Mutating a nanobody against a RelE/ParE family toxin

The starting design was a 123-residue nanobody directed at a type II toxin-antitoxin system toxin of the RelE/ParE family from Thalassolituus, or possibly one domain of it.

Target: MNGFRVSNAAMNDLRGVAACTERTWGGQQRRDYLRRIDETFHFLANNPSLGSHCDYIAADLRKYPCGSHVIYYELDATGIFVVRVLHREMDVSAEIG

Starting nanobody: QVQLVESGGGLVQAGGSLRLSCAASGRPISTYIMAWFRQAPGKEREFVAAVLRTGGTHYADSVKGRFTISRDNAKNTVFLQMNSLKPEDTAVYYCAALDISRTGGGPLDNYYWGQGTQVTVSS

The two are predicted to dock like this:
């Protein structure tokens, strides 16, 4: 399958991204950036091997950059499972582990 | 269905540049994620670059900084500017349109493909 699922943690991450983007750049930029992230999920679901392995964090975890954030995901039967969406400056071990 | 026709391939010396074009017809490219793939003899087709409908771009590590993908929705055309070409860039280059509304099949099954254009980089 070429779909994606989003974890509860990643949904919370996205709510934070939305709030921060709106505070900093306004509602139009929030909508545009979230649309870009959503489209990137669809892109990754159709190209799941593009993400780099993150074995140093967890087996089978992959990462892929999108704007100021990094999408962390795993492959599953439906396509991809989005685990987290974290700012590229964040300490990943503390956020995922 | 969307039809894709690549052009601009050819023979070029290492260090040179080429610009590939992909003319689309049948459907507006504004509805697709547009991409370039390439396939060298004896190798699997590999991802090169993509431009999302939202405008974001993605590149394979091997071409990052040397290749630039762009789209012109008004002209229904996608481009790949290839600079600093190396012999390992030699391949057939395919334009591809990804319809994210399609489901089922494997990862590459939701793409519509062009016929390909040969790029040969001599040392």
């Amino acid at each position: 399958m070429n779909g994606f699922r989003v974890s509860n943690a990643a949904m919370n991450d996205l709510r934070g991204v939305a709030a921060c983007t709106e505070r900093t750049w306004g509602g139009q930029q929030r909508r545009d950036y979230l649309r870009r992230i959503d489209e990137t999920f669809h892109f990754l679901a159709n190209n799941p091997s593009l993400g780099s392995h993150c074995d140093y964090i967890a087996a089978d975890l992959r990462k892929y950059p999108c704007g100021s954030h990094v999408i962390y995901y795993e492959l599953d039967a439906t396509g991809i499972f989005v685990v987290r969406v974290l700012h590229r400056e964040m300490d990943v071990s503390a956020e995922i582990g | 269905q969307v039809q894709l026709v690549e052009s601009g391939g050819g023979l070029v010396q290492a260090g040179g540049s080429l610009r590939l074009s992909c003319a689309a017809s049948g459907r507006p490219i504004s509805t697709y994620i547009m991409a370039w793939f390439r396939q060298a003899p004896g190798k699997e087709r590999e991802f090169v670059a993509a431009v999302l409908r939202t405008g974001g771009t993605h590149y394979a590590d091997s071409v990052k900084g040397r290749f630039t993908i762009s789209r012109d929705n008004a002209k229904n055309t996608v481009f790949l500017q290839m600079n600093s070409l190396k012999p390992e860039d030699t391949a057939v280059y395919y334009c591809a349109a990804l319809d994210i509304s399609r489901t089922g099949g494997g990862p590459l099954d939701n793409y519509y493909w062009g016929q390909g254009t040969q790029v040969t980089v001599s040392s």

Numbering runs sequentially along each chain, not by an antibody scheme. All structures and changes in binding were computed, and none was measured in the lab.

The nanobody sat along a target helix bearing E39 and F43. Binder residues I33 (CDR1), F47 (framework), A50, L52 and H58 (CDR2) and L98 (CDR3) surrounded target F43, while binder R53 and T54 made polar contacts with target E39. CDR3 also reached target H42, N46, N47, P48 and N2. Each step mutated the best design so far, called the template.

Step 1. The mutations were T54->S/G104->P. In CDR2, T54 had lain against target R35 and R36 and hydrogen-bonded to E39; in CDR3, G104 had grazed target M1 and N2. According to the prediction, the variant bound about as well as the template, which was kept. Serine preserved the bonds to E39 but left R35, and proline met target G3, A45 and N46. Binder P107 and N110 let go of target P48 and N2, respectively, so gains and losses may have cancelled.

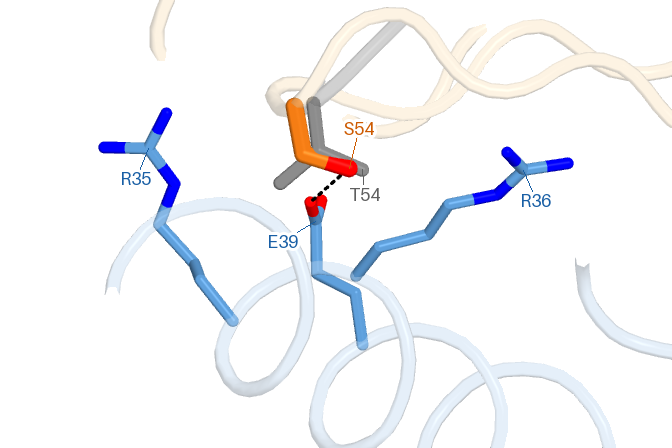
T54->S beside target R35, R36 and E39, with the old side chain gray, the new one orange and target residues blue. Only one of the repeated predictions is pictured each time, with dashes for its possible hydrogen bonds; a bond that most other predictions lack is treated as absent in the text.

Step 2. G104->Y/Y111->D changed CDR3, where G104 had brushed the target's N-terminus and Y111 had packed against and hydrogen-bonded to target N47. With both in place, predicted binding fell sharply, and no reliable pose emerged. Tyrosine may have been too bulky for the glycine site, or aspartate too small to replace the ring at 111.

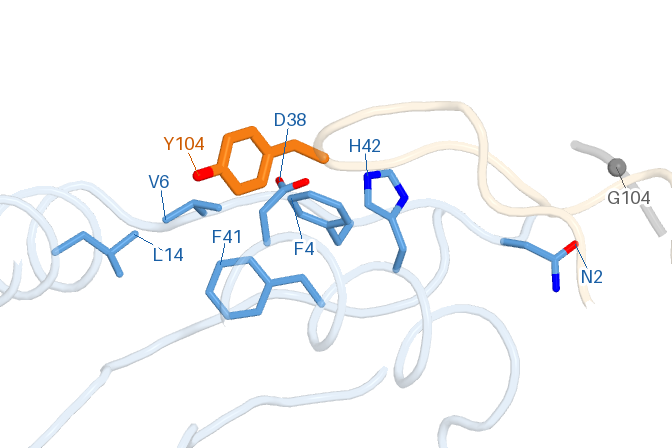
G104->Y laid onto the template's pose, with target N2, F4, V6, L14, D38, F41 and H42.

Step 3. T54->S/L98->F altered the threonine bonded to target E39 and the CDR3 leucine resting on target F43 and N46. The modelled binder greatly underperformed the template and could not be placed with confidence. Since S54 had been tolerated in step 1, suspicion fell on F98, whose rigid ring may not have fitted the leucine's space.

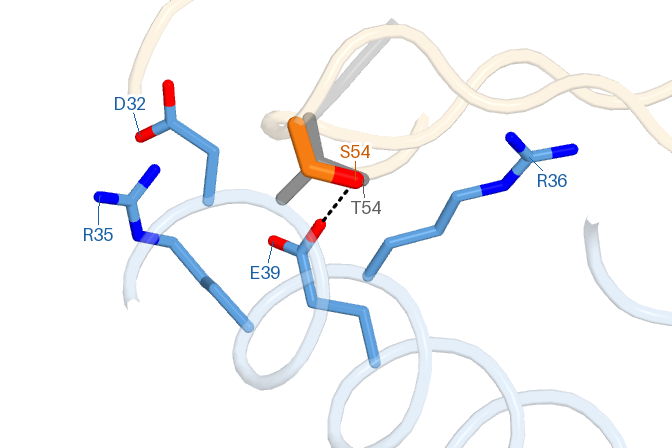
T54->S with target D32, R35, R36 and E39.

Step 4. In T54->V/G105->S, the threonine had touched target R35, R36 and E39, and the CDR3 glycine had only skimmed target M1 and N2. With these applied, contact with the target was expected to strengthen, and the variant became the template. Valine, shaped like threonine but lacking its hydroxyl, packed on all the same neighbors without hydrogen-bonding to E39. S105 settled against M1 and binder H58 gained target T40, while binder L52 left F43 and N110 left N2. A methyl group may have suited the nonpolar stems of the target's charged side chains, although either mutation could have supplied the gain.

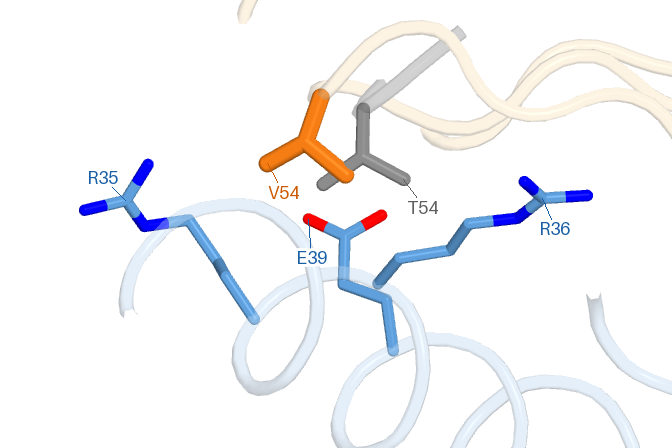
T54->V with target R35, R36 and E39.

Step 5. H58->I replaced a CDR2 histidine that had packed on target T40, F43 and Y64 and hydrogen-bonded to Y64. Predicted binding by the variant trailed that of the template. Isoleucine still touched F43 and Y64 but lost T40 and the hydrogen bond, and a new backbone bond between binder S105 and target M1 did not compensate. The site appeared to favor a flat ring with polar atoms over a purely hydrophobic group.

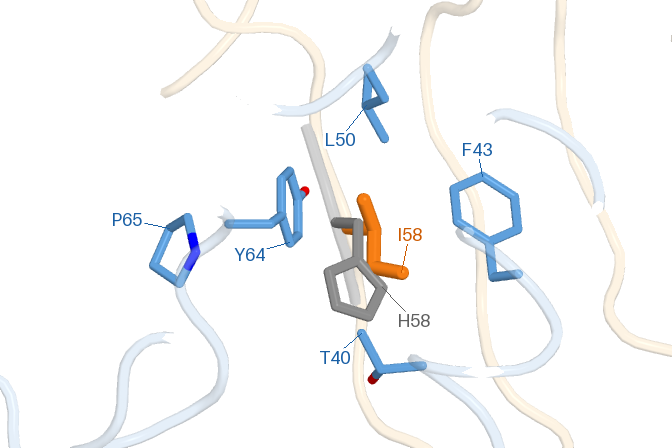
H58->I with target T40, F43, L50, Y64 and P65.

Step 6. V54->T/S105->P exchanged the valine lying on target R35, R36 and E39 and the serine lying on target M1. The swap left the nanobody a weaker binder in the prediction. Threonine recovered its hydrogen bonds to E39, and P105 made a backbone bond with M1; binder L52 regained target F43, while H58 lost T40. Added hydrogen bonds thus did not guarantee improvement. The result fitted a preference for valine at 54, though proline may also have constrained CDR3 unfavorably.

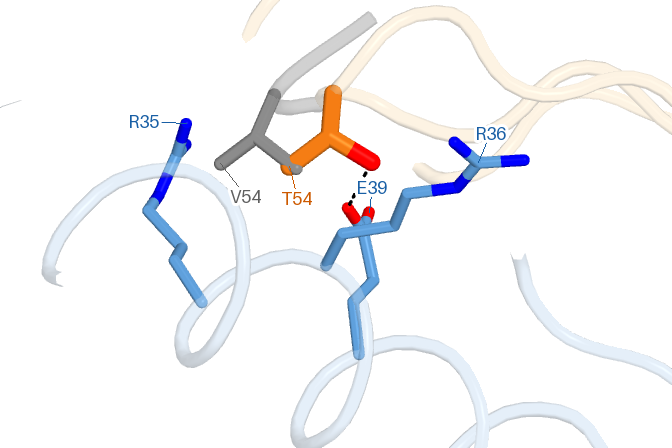
V54->T with target R35, R36 and E39.

Step 7. The mutations were I33->A/R53->K. I33 had packed on target F43, and R53 had held target E39 through a salt bridge, packing and a backbone hydrogen bond. According to the prediction, the variant bound far worse than the template, with no trustworthy pose. Lysine kept the positive charge, so the loss of hydrophobic bulk at 33 was a plausible cause, though not an isolated one.

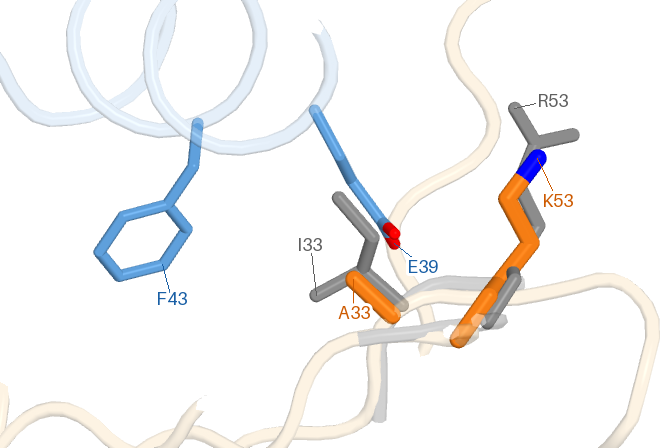
I33->A/R53->K with target E39 and F43.

Step 8. L98->I/Y111->H changed the leucine against target F43 and N46 and the tyrosine hydrogen-bonded to target N47. With the pair in place, computed binding dropped steeply, and the pose became uncertain. Both changes look mild, but isoleucine branches closer to the backbone than leucine, and histidine has less reach than tyrosine. Either could have spoiled a close fit.

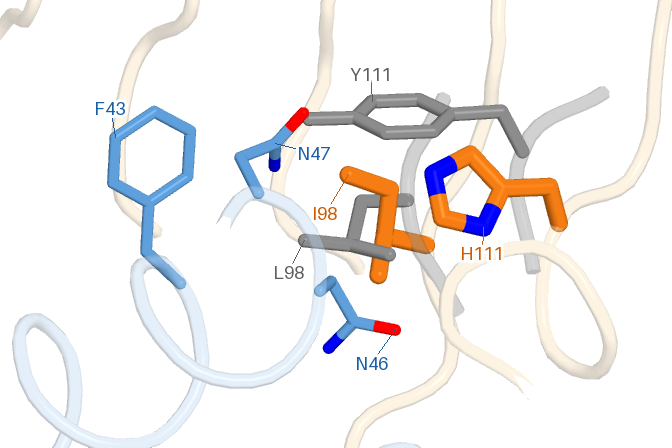
L98->I/Y111->H with target F43, N46 and N47.

Step 9. In L98->W/S105->M, the leucine had contacted target F43 and N46, and the serine target M1. The binder was predicted to underperform the template by a wide margin. Tryptophan kept the leucine's partners and added H42, and binder P107 gained a backbone bond to target N46, but M105 found no stable contact. The large ring may have disturbed CDR3, or the lost hold on M1 may have mattered; the contacts did not explain so large a drop.

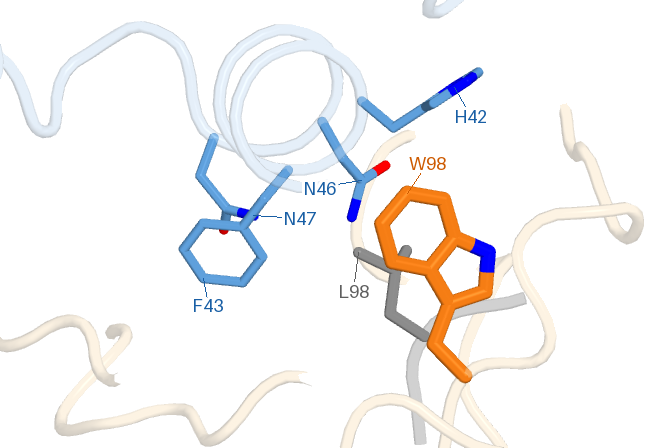
L98->W with target H42, F43, N46 and N47.

Step 10. L52->R/H58->M altered CDR2, where L52 had packed on target E39 and H58 had engaged target T40, F43 and Y64. With these applied, contact with the target was expected to weaken greatly, and no dependable pose was found. Arginine near a glutamate might seem attractive, but it may have been too long and polar for this packed site. Methionine also removed the polar ring, as isoleucine had in step 5.

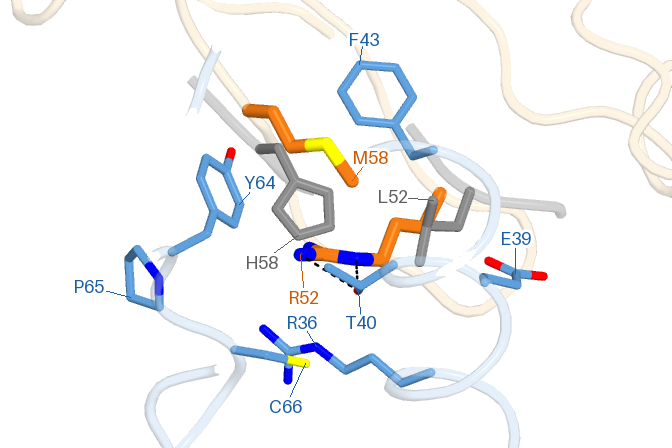
L52->R/H58->M with target R36, E39, T40, F43, Y64, P65 and C66.

Step 11. T57->H/Y111->K changed a CDR2 threonine with no lasting target contact and the tyrosine bonded to target N47. Modelled binding by the variant lagged far behind that of the template, and its placement was unreliable. A flexible, charged lysine was probably a poor substitute for the aromatic ring, although H57 could have affected CDR2 indirectly.

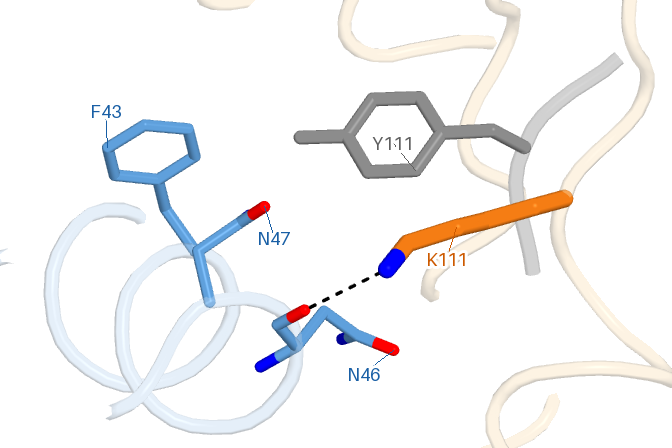
Y111->K with target F43, N46 and N47.

Step 12. I100->Y replaced a CDR3 isoleucine that had rested on target H42. Swapping in tyrosine made the nanobody a stronger predicted binder, and this variant became the template. Y100 kept H42 and extended to target E39, packing against it and forming a hydrogen bond, while binder V54 gained a backbone bond to E39. The gain belonged to this mutation alone, probably because the longer aromatic side chain could cover neighboring turns of the helix.

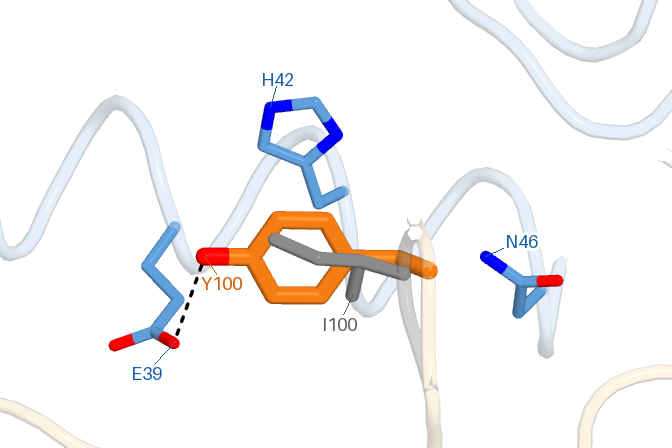
I100->Y with target E39, H42 and N46.

Step 13. In P107->V/Y111->N, the CDR3 proline had lightly touched target N46, and the tyrosine had packed on and bonded to target N47. According to the prediction, the variant bound much worse than the template, and no convincing pose was obtained. Asparagine can hydrogen-bond but lacks tyrosine's reach and broad surface. Removing proline may also have loosened the loop.

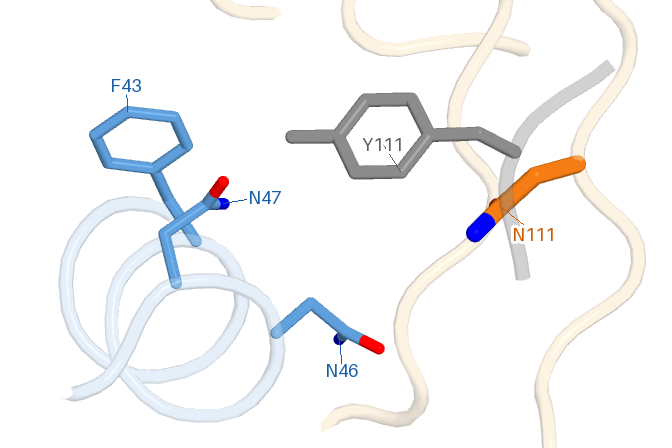
Y111->N laid onto the template's pose, with target F43, N46 and N47.

Step 14. R53->M/Y59->I changed CDR2. R53 had packed on target E39 and bonded to it through the backbone, though its salt bridge was no longer seen in this template; Y59 had made no consistent target contact. With both in place, predicted binding rose, and the variant became the template. Methionine kept the packing and the backbone bond, suggesting that a positive charge was unnecessary here. I59 stayed clear of the target, and binder Y100 lost its contacts with E39. The contacts did not account for the gain, and neither mutation could be credited alone.

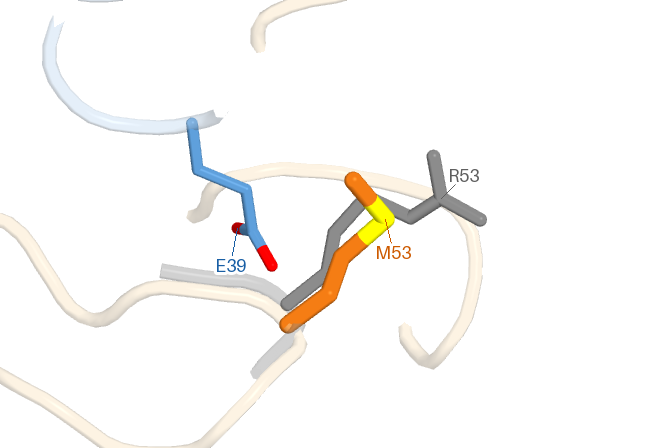
R53->M with target E39.

Step 15. I33->V shortened the CDR1 isoleucine, which in this template had packed on target E39. The binder fell far short of the template in the prediction. Valine only grazed target E39 and F43, and binder Y111 stopped packing on target N47. Removing a single carbon had been enough, which suggested that isoleucine's full length helped seat the nanobody on the helix.

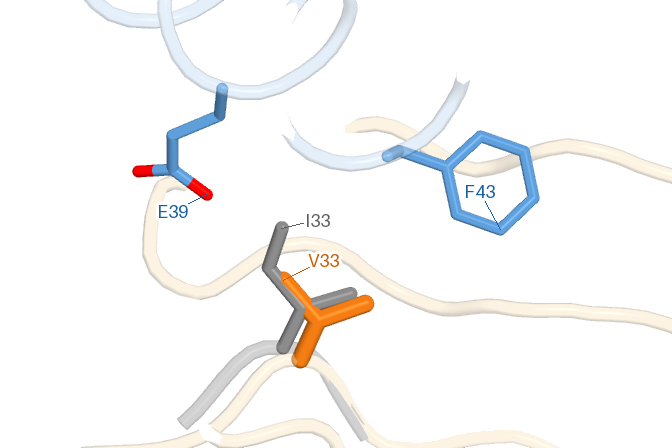
I33->V with target E39 and F43.

Step 16. In H58->V/S105->V, the histidine had packed on target T40, F43 and Y64, now with its hydrogen bond to T40, and the serine had bonded to the backbone of target M1. With these applied, contact with the target was expected to weaken severely, and the pose was left unresolved. Valine offers no side-chain hydrogen bond at either site and, at 58, probably could not span the histidine's partners.

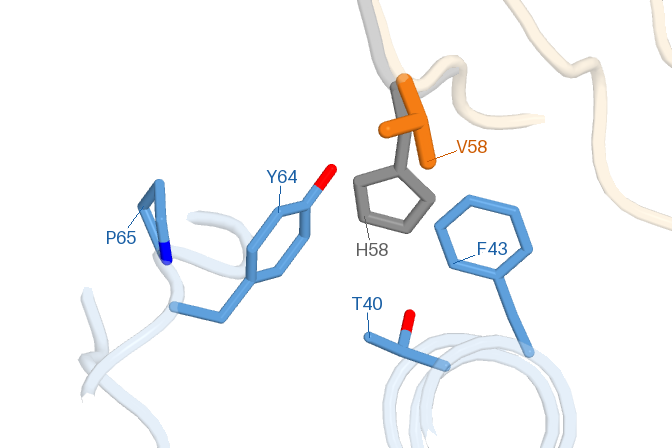
H58->V laid onto the template's pose, with target T40, F43, Y64 and P65.

Step 17. I33->T/Y100->P replaced the isoleucine against target E39 and the tyrosine against target H42. Computed binding by the variant was far below that of the template. T33 scarcely reached E39, while P100 still packed on H42. The shorter side chain at 33 echoed step 15, though losing the aromatic ring and restricting the CDR3 backbone may have contributed.

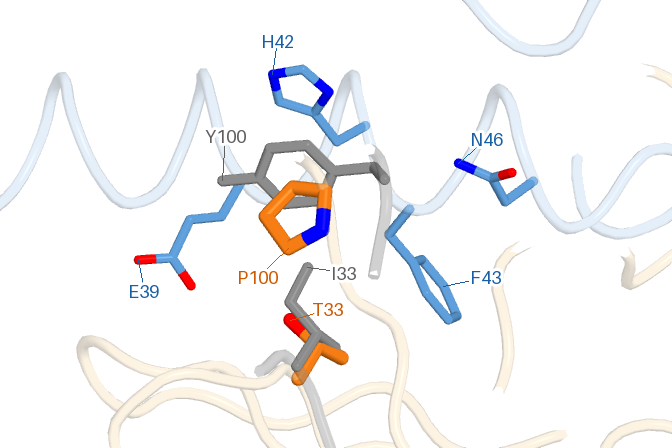
I33->T/Y100->P with target E39, H42, F43 and N46.

The best design overall was the template from step 14, carrying R53->M/T54->V/Y59->I/I100->Y/G105->S. It had a confidently modelled interface and was predicted to bind far better than the starting design.

Final nanobody: QVQLVESGGGLVQAGGSLRLSCAASGRPISTYIMAWFRQAPGKEREFVAAVLMVGGTHIADSVKGRFTISRDNAKNTVFLQMNSLKPEDTAVYYCAALDYSRTGSGPLDNYYWGQGTQVTVSS

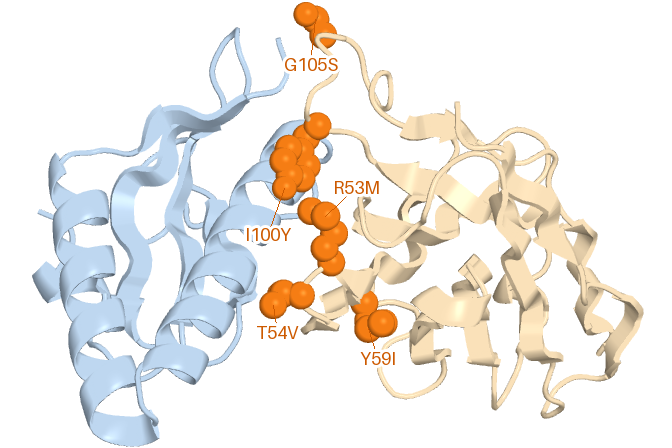
The final complex, with the target pale blue, the binder pale orange and side chains that differ from the start as orange spheres.

The predictions favored a binder that fitted closely around target E39 and F43. Binder F47, A50, H58 and L98 enclosed F43, while I33, L52, M53 and V54 packed around E39, the last two also bonding to it through the backbone. Nonpolar side chains at 53 and 54 served well despite the charged target surface, although each arrived with another mutation. The clearest preferences, from single mutations, were isoleucine over valine at 33, histidine over isoleucine at 58, and tyrosine over isoleucine at 100, beside target H42.

Toward the edge, the favored design used Y111 against target N47, N110 against N46, and the small residues G104, S105 and G106 to hydrogen-bond with target M1 and N2. The predictions argued against shortening I33 or removing the polar ring of H58. They also discouraged replacing L98 or Y111, enlarging position 105 beyond serine, and putting arginine at 52, though that evidence came only from paired mutations.